# Designing a nanobody against a gp53-like domain-containing protein

Target, a gp53-like domain-containing protein from Enterobacterales: MMPVSRYLFIFLNVGLRDAVTGTESMLRIPAFINGQPGTYVIQTQTLTSNTSSGLIVFPEAFNNKCMIIIAVDYASAAVDNSRVRFNIPTKSQCEWFGQTMSVNPTPVSPSSWAWMAIGY

Starting nanobody, numbered sequentially along the chain: EVQLVESGGGLVQAGGSLRLFCAASGFTVSTSNVAWLRQAPGKRREWVALITKGGVTDYAKSVKDRFTISRDNAKNTVSLQMNSLKPEDTAIYFCAKYDPRSNSYSPSWGQGTQVTVSS

Co-folded model of the target and the binder:
């Protein structure tokens, strides 16, 4: 087991003194990732869509991978009618599909919605 | 007005190579996200490759390591080098500008360029 002082020395030498930084739509968290120094990035966007499918191009491509992407529907009413589903994301993009929440889904524009992607 | 014109398609034997071109007008390719998509008969249009405004390239799993997207900022073009072509690559190929306001492609598709790969 390495002493605590060795862990602190490693953090200082790899520049992990940088603060967590961000904007309203992006958050950067310095970390060790799989034993290597790196940065987790969280990216978000709230948008209005007038198509039933499309492509998200991340404002900043992840260096290695998008770990997960999720969607939030900002419903104007309590009636459940639309959702956004995703293809498997890459480091720079993710295909999205708006569809009705029914036993026989059909394409629909989600209108007002948001997504959040986490990666490194 | 944003316009993209595809060219370079043709008939090629399996295992062969082909280079497609996308001539852009009404916008600058170096500051835009541009993608290639394809549509095979009876199938929906699917994404093939992307070059971001920051120069990052990315590919659908089915074409990774065989296709290369690049851009020529002086000519305002984007190209797709397609190597090791397979019959399942047969499709009409389209290029499109990504519209970040709707997370969708910008408003009109060109006529595309036909690629036919014979076995």
């Amino acid at each position: 087991m390495m002493p605590v002082s060795r862990y602190l020395f490693i953090f200082l030498n790899v520049g992990l003194r940088d603060a967590v930084t961000g904007t309203e739509s992006m958050l950067r968290i310095p970390a060790f990732i799989n034993g290597q120094p790196g940065t987790y990035v969280i990216q978000t966007q709230t948008l209005t869509s007038n198509t039933s499918s499309g492509l998200i191009v991340f404002p900043e491509a992840f260096n290695n991978k998008c770990m997960i992407i999720i969607a939030v529907d900002y419903a104007s009413a309590a009636v459940d009618n639309s959702r956004v589903r995703f293809n498997i994301p890459t480091k720079s993009q993710c295909e999205w599909f708006g569809q009705t929440m029914s036993v026989n889904p059909t394409p629909v524009s989600p209108s007002s919605w948001a997504w959040m992607a986490i990666g490194y | 007005e944003v316009q993209l014109v595809e060219s370079g398609g043709g008939l090629v034997q399996a295992g062969g190579s082909l280079r497609l071109f996308c001539a852009a007008s009404g916008f600058t390719v170096s500051t835009s996200n541009v993608a290639w998509l394809r549509q095979a008969p009876g199938k929906r249009r699917e994404w093939v490759a992307l070059i971001t405004k920051g120069g990052v390239t990315d590919y659908a799993k089915s074409v990774k390591d065989r296709f290369t997207i690049s851009r020529d900022n002086a000519k305002n073009t984007v190209s797709l080098q397609m190597n090791s072509l397979k019959p399942e690559d047969t499709a009409i190929y389209f290029c499109a500008k990504y519209d970040p306001r709707s997370n969708s492609y910008s408003p009109s598709w060109g006529q595309g360029t036909q690629v036919t790969v014979s076995s």

All structures and binding outcomes here are computational predictions, not measurements.

## 1. p.Leu50Gln and p.Ser104Tyr

Combining p.Leu50Gln in the binder's CDR2 with p.Ser104Tyr in CDR3 gives a variant that underperforms the starting design in silico. Leu50 rests against target Val57 and Gln93, while Ser104 only grazes the target. The variant cannot be placed reliably, so neither substitution can be singled out. The starting design remains the incumbent, the best so far.

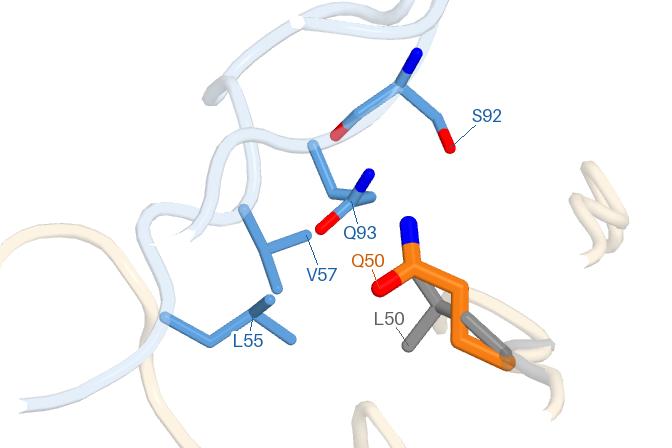
p.Leu50Gln overlaid on the earlier pose near target Val57 and Gln93, with the old side chain gray, the new one orange and target residues blue. These views use one predicted model apiece and draw its polar contacts as dashes; the discussion ignores those that don't recur across predictions.

## 2. p.Tyr98Asp and p.Ser102Leu

The calculation disfavors the CDR3 pair p.Tyr98Asp and p.Ser102Leu. Tyr98 lies across target Leu55, Ile56 and Val57 and hydrogen-bonds to that strand's backbone, whereas Ser102 makes little contact. No dependable pose emerges. A carboxylate may suit this hydrophobic patch poorly, though its effect is not isolated.

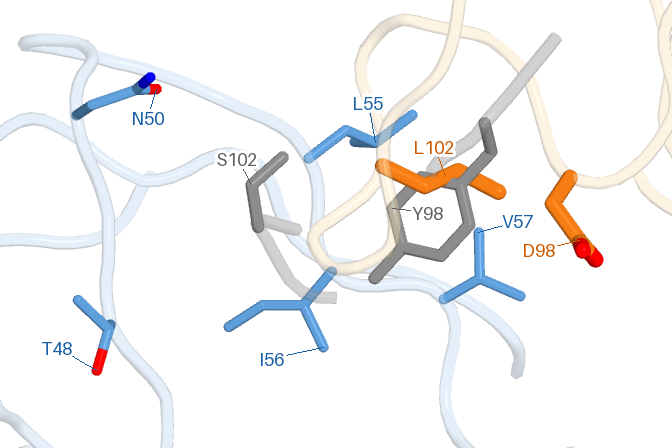
p.Tyr98Asp and p.Ser102Leu with target Thr48, Asn50 and Leu55 to Val57.

## 3. p.Asn33Trp

In CDR1, p.Asn33Trp is computed to be unfavorable. Asn33 sits against target Val57, and with tryptophan the binder's placement becomes uncertain. The indole may be too bulky for this space.

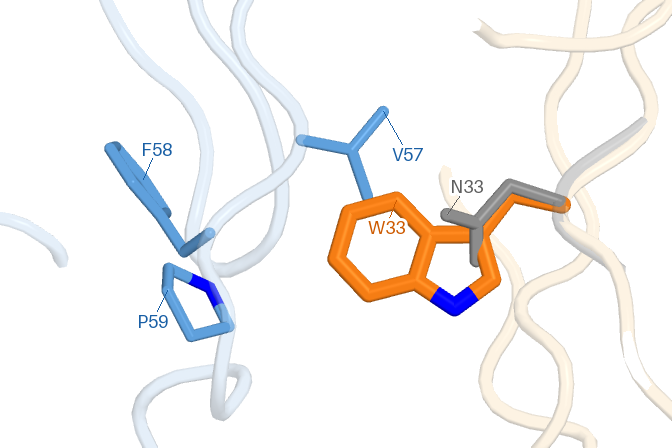
p.Asn33Trp overlaid on the earlier pose beside target Val57, Phe58 and Pro59.

## 4. p.Tyr98Asp and p.Tyr105Asp

With p.Tyr98Asp and p.Tyr105Asp in CDR3, the binder underperforms in silico. Both tyrosines contact target Leu55, and the variant has no convincing pose. Replacing rings with charges around a leucine plausibly sacrifices hydrophobic burial.

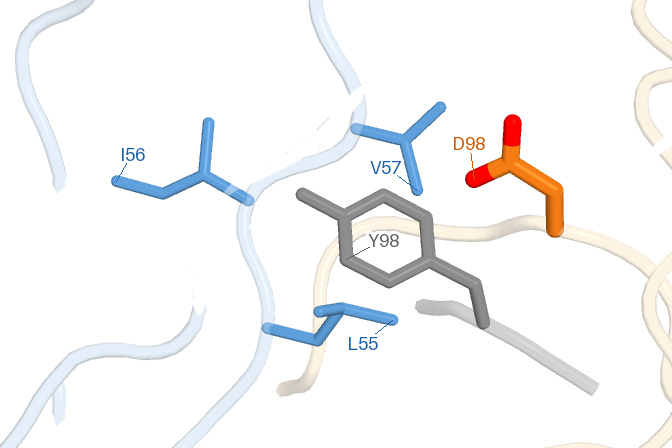
p.Tyr98Asp with target Leu55, Ile56 and Val57.

## 5. p.Thr52Tyr

The CDR2 substitution p.Thr52Tyr is disfavored by the calculation. Thr52 only brushes target Val57 and Ser92, and the tyrosine variant is not reliably placed. A light contact need not mean there is room for a ring.

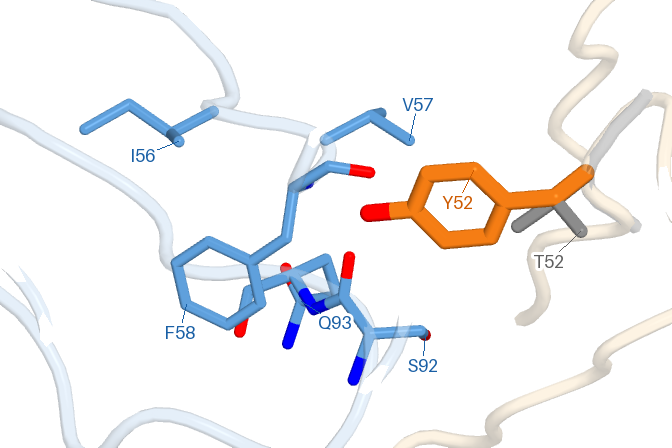
p.Thr52Tyr overlaid on the earlier pose near target Val57, Ser92 and Gln93.

## 6. p.Asp58Asn

In silico, p.Asp58Asn in CDR2 underperforms the incumbent. Asp58 hydrogen-bonds to target Thr90 and Ser92, including the Ser92 backbone. Asparagine is similar in size yet yields no trustworthy pose, suggesting that this loop prefers a charged acceptor.

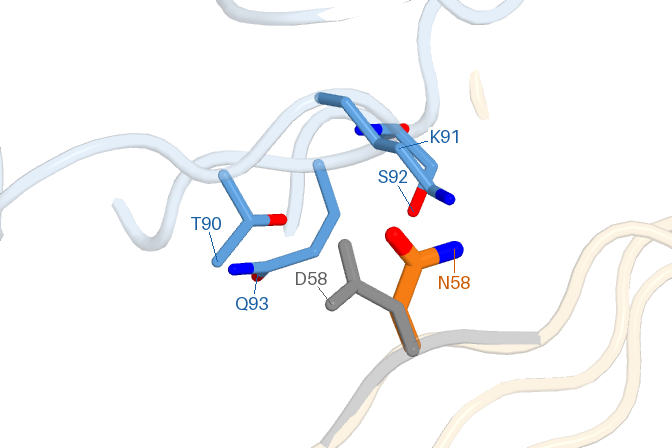
p.Asp58Asn overlaid on the earlier pose beside target Thr90 to Gln93.

## 7. p.Asn103Gly

In CDR3, p.Asn103Gly is computed to be favorable, and this variant becomes the incumbent. The Asn103 side chain hydrogen-bonds to target Gln45 and contacts Leu47 and Ile56. Glycine gives these up but keeps the backbone bonds to target Leu55 and Trp96, and binder Arg101 gains a backbone bond to target Thr48. Glycine's flexibility may let the loop settle better against the strands.

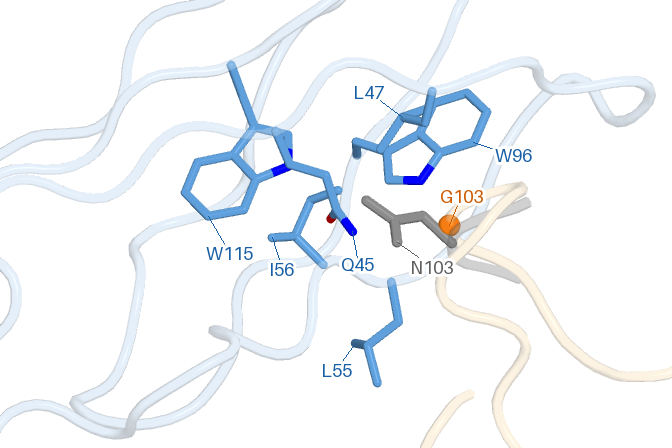
p.Asn103Gly among target Gln45, Leu47, Leu55, Ile56 and Trp96.

## 8. p.Val56Met

The calculation disfavors p.Val56Met in CDR2. Valine touches target Ala61, and methionine reaches Ser92 as well, but the bond between binder Arg101 and target Thr48 disappears. The longer side chain may shift how the binder sits.

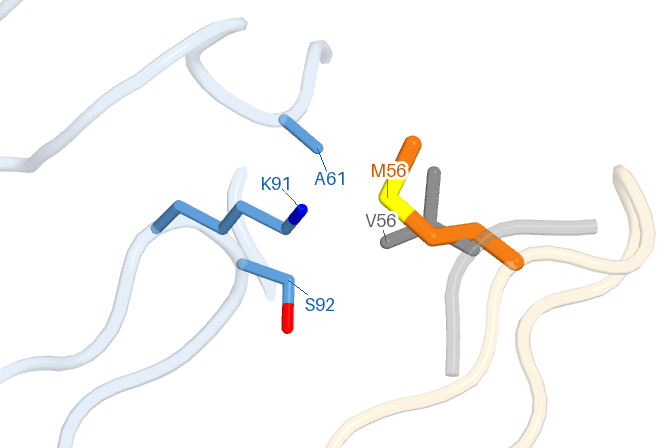
p.Val56Met with target Ala61, Lys91 and Ser92.

## 9. p.Gly54Lys and p.Ser102Glu

Together, p.Gly54Lys in CDR2 and p.Ser102Glu in CDR3 outperform the incumbent in silico, and both are carried forward. Binder Gly54 has no steady contact, and lysine only skims target Pro59. Glu102 retains serine's backbone bond to target Ser49 and adds a hydrogen bond to the target Asn50 backbone, while Arg101 loses its bond to target Thr48. The new bond may help, but the gain belongs to the pair.

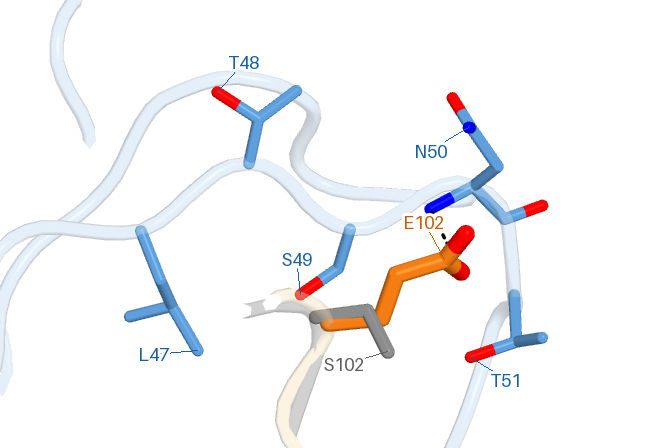
p.Ser102Glu alongside target Leu47 to Thr51.

## 10. p.Leu50Ser

The CDR2 substitution p.Leu50Ser is strongly disfavored by the calculation. Serine trades leucine's packing against target Val57 and Gln93 for a hydrogen bond to Gln93. Binder Tyr105 gains contact with target Val57, but binder Trp47 and Tyr98 lose their packing against target Glu95 and Leu55, respectively. A polar bond apparently cannot replace nonpolar bulk here.

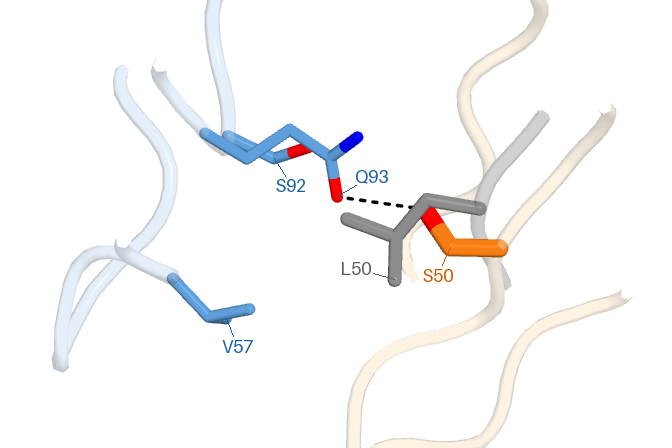
p.Leu50Ser with target Val57, Ser92 and Gln93.

## 11. p.Asp58Asn

Made on the current incumbent, p.Asp58Asn underperforms by a wide margin in silico. Here Asp58 bonds to the target Lys91 backbone as well as to Thr90 and Ser92. The amide again leaves the pose unresolved, consistent with a need for the carboxylate.

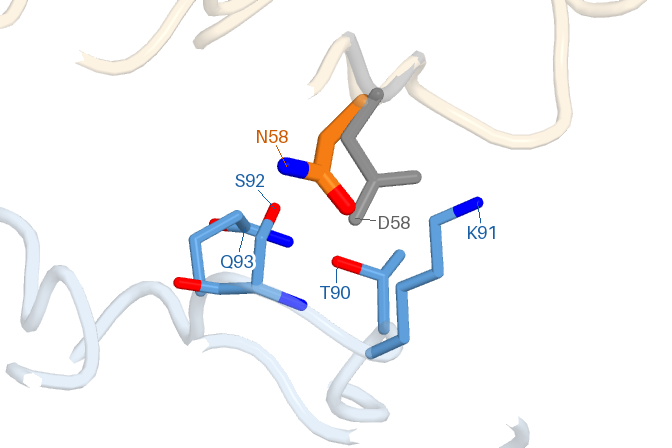
p.Asp58Asn superimposed on the earlier pose near target Thr90, Lys91 and Ser92.

## 12. p.Lys54Tyr

In CDR2, p.Lys54Tyr is computed to be highly unfavorable. Both side chains scarcely reach target Pro59, so local contacts do not explain the result. Elsewhere, binder Trp47, Leu50 and Asp58 lose packing against target Glu95, Gln93 and Thr90, respectively, while Tyr105 gains a hydrogen bond to target Gln93. This hints at a wider shift.

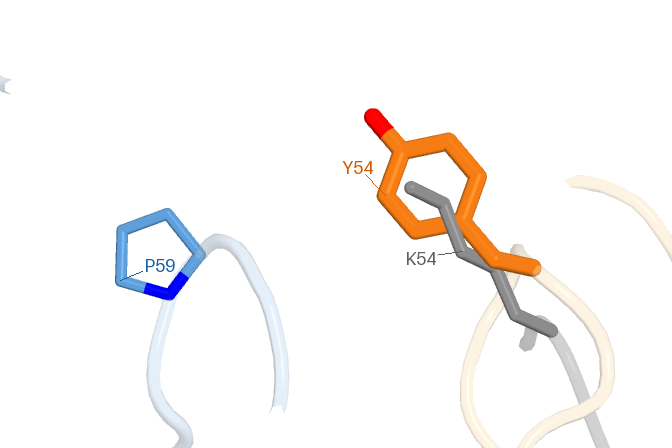
p.Lys54Tyr beside target Pro59.

## 13. p.Tyr98Val

The CDR3 substitution p.Tyr98Val is strongly favored by the calculation and joins the incumbent. Valine keeps the packing against target Leu55 and Val57 but forgoes tyrosine's hydrogen bonds to their backbone and its contact with Ile56. Binder Tyr105 now also rests on target Gly54. A compact hydrophobic residue probably fits this strand better than a long ring.

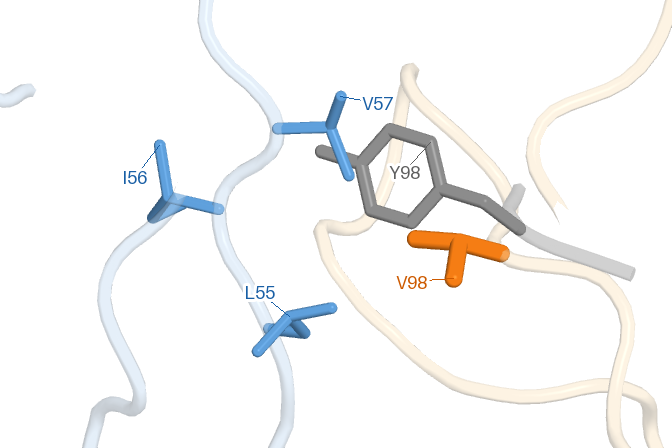
p.Tyr98Val with target Leu55, Ile56 and Val57.

## 14. p.Asn33His and p.Asp58Asn

Pairing p.Asn33His in CDR1 with p.Asp58Asn in CDR2 is computed to be very unfavorable. In the incumbent, Asn33 contacts target Val57 and Asp58 bonds to target Thr90 and Ser92, whereas the variant has no reliable pose. Given its earlier results, p.Asp58Asn could explain the drop, leaving histidine's effect unknown.

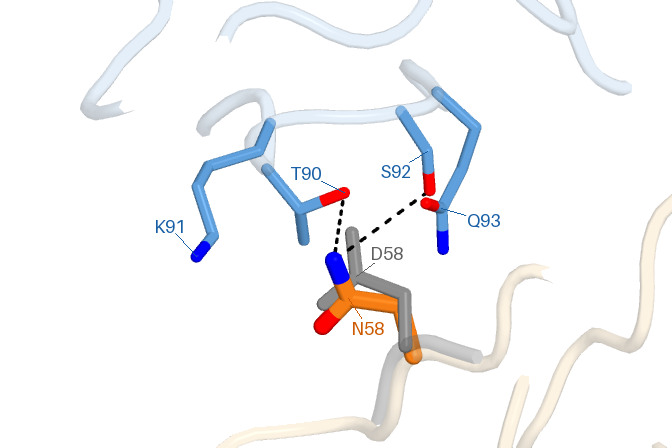
p.Asp58Asn with target Thr90 to Gln93.

## 15. p.Glu102Met

In silico, p.Glu102Met in CDR3 roughly matches the incumbent, which stays. Methionine keeps the backbone bond to target Ser49 and adds contact with Thr48, to no clear benefit. The negative charge seems dispensable.

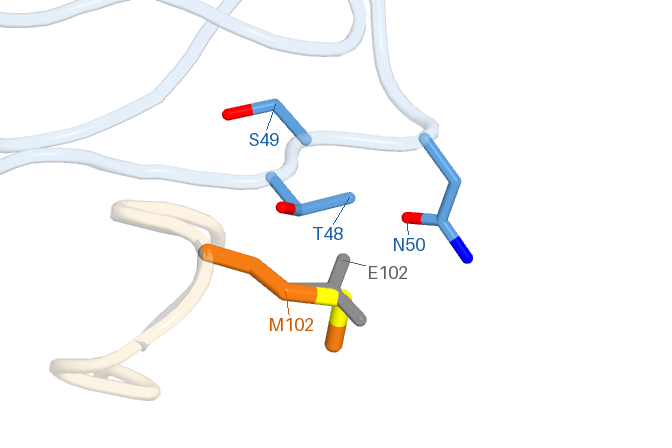
p.Glu102Met with target Thr48, Ser49 and Asn50.

## 16. p.Glu102Asn

At the same position, p.Glu102Asn is computed to be about neutral and is not retained. The bond to target Ser49 persists, and binder Ser104 gains a hydrogen bond to target Thr51. Position 102 may be tolerant because its steady contact uses the backbone.

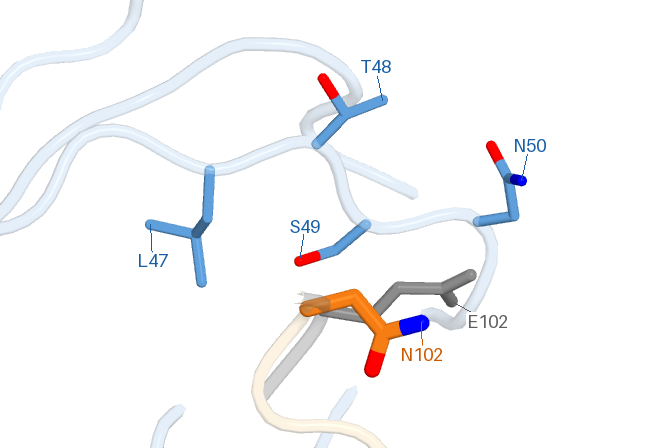
p.Glu102Asn alongside target Leu47 to Asn50.

## 17. p.Val98Ile

The calculation is essentially indifferent to p.Val98Ile in CDR3, so valine stays. Both branched side chains lie against target Leu55 and Val57 and seem to fit similarly. Binder Arg101 regains its backbone bond to target Thr48 and Glu102 leans on target Ser49, without evident advantage.

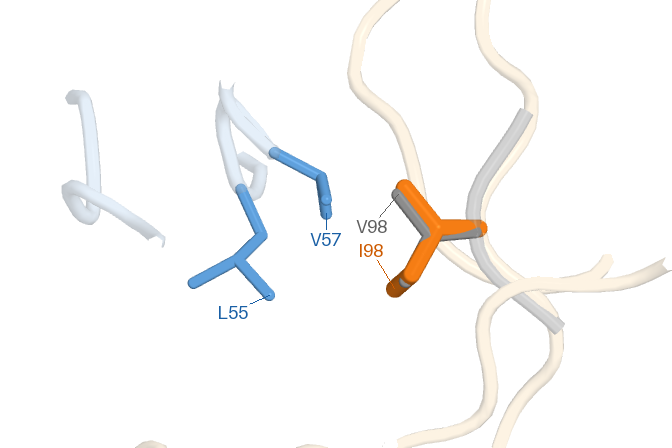
p.Val98Ile with target Leu55 and Val57.

## 18. p.Asp58Phe and p.Ser104Lys

A variant with p.Asp58Phe in CDR2 and p.Ser104Lys in CDR3 greatly underperforms in silico. Ser104 only grazes target Thr51, Gly54 and Leu55, while Asp58 makes hydrogen bonds to target Thr90 and Ser92 that a phenyl ring cannot. Losing them is the likelier cause, but the variant's pose is uncertain and lysine may contribute.

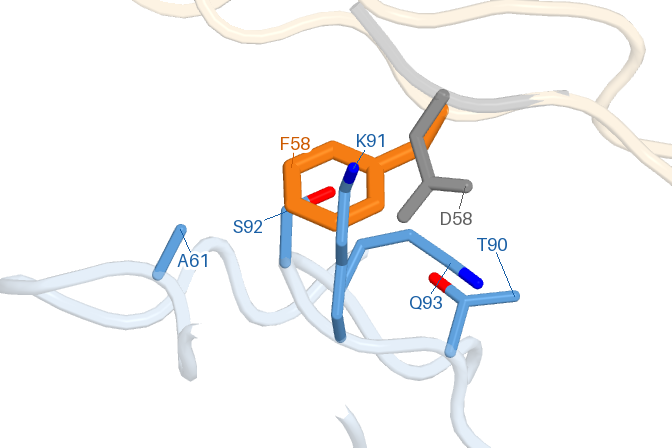
p.Asp58Phe overlaid on the earlier pose near target Ala61 and Thr90 to Gln93.

## What the target wants from a binder

The best design overall is variant 13, carrying p.Gly54Lys, p.Tyr98Val, p.Ser102Glu and p.Asn103Gly. It far outperforms the start in silico, with a confidently predicted interface.

Its sequence: EVQLVESGGGLVQAGGSLRLFCAASGFTVSTSNVAWLRQAPGKRREWVALITKKGVTDYAKSVKDRFTISRDNAKNTVSLQMNSLKPEDTAIYFCAKVDPREGSYSPSWGQGTQVTVSS

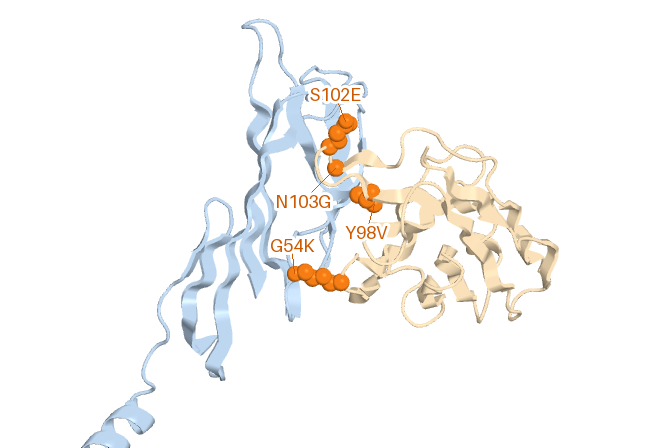
The whole final complex, with the target pale blue, the binder pale orange and side chains that differ from the start as orange spheres.

The predictions favor nonpolar cover for target Leu55 and Val57: valine or isoleucine at binder position 98 and leucine at 50, flanked by Tyr105 and Asn33. They also favor aspartate at 58, facing the target's Thr90 to Ser92 loop. CDR3 bonds through its backbone at 100, 102 and 103, with glycine preferred to asparagine at 103, and glutamate, methionine and asparagine comparable at 102. In the framework, Arg44 forms a salt bridge with target Glu95 and Trp47 packs broadly against the target, though neither is varied here.

The calculation argues against removing the carboxylate at 58, shrinking Leu50 to serine, or introducing tryptophan at 33, tyrosine at 52 or 54, or methionine at 56. Aspartate over the hydrophobic strand also looks unfavorable, although it appears only in double substitutions.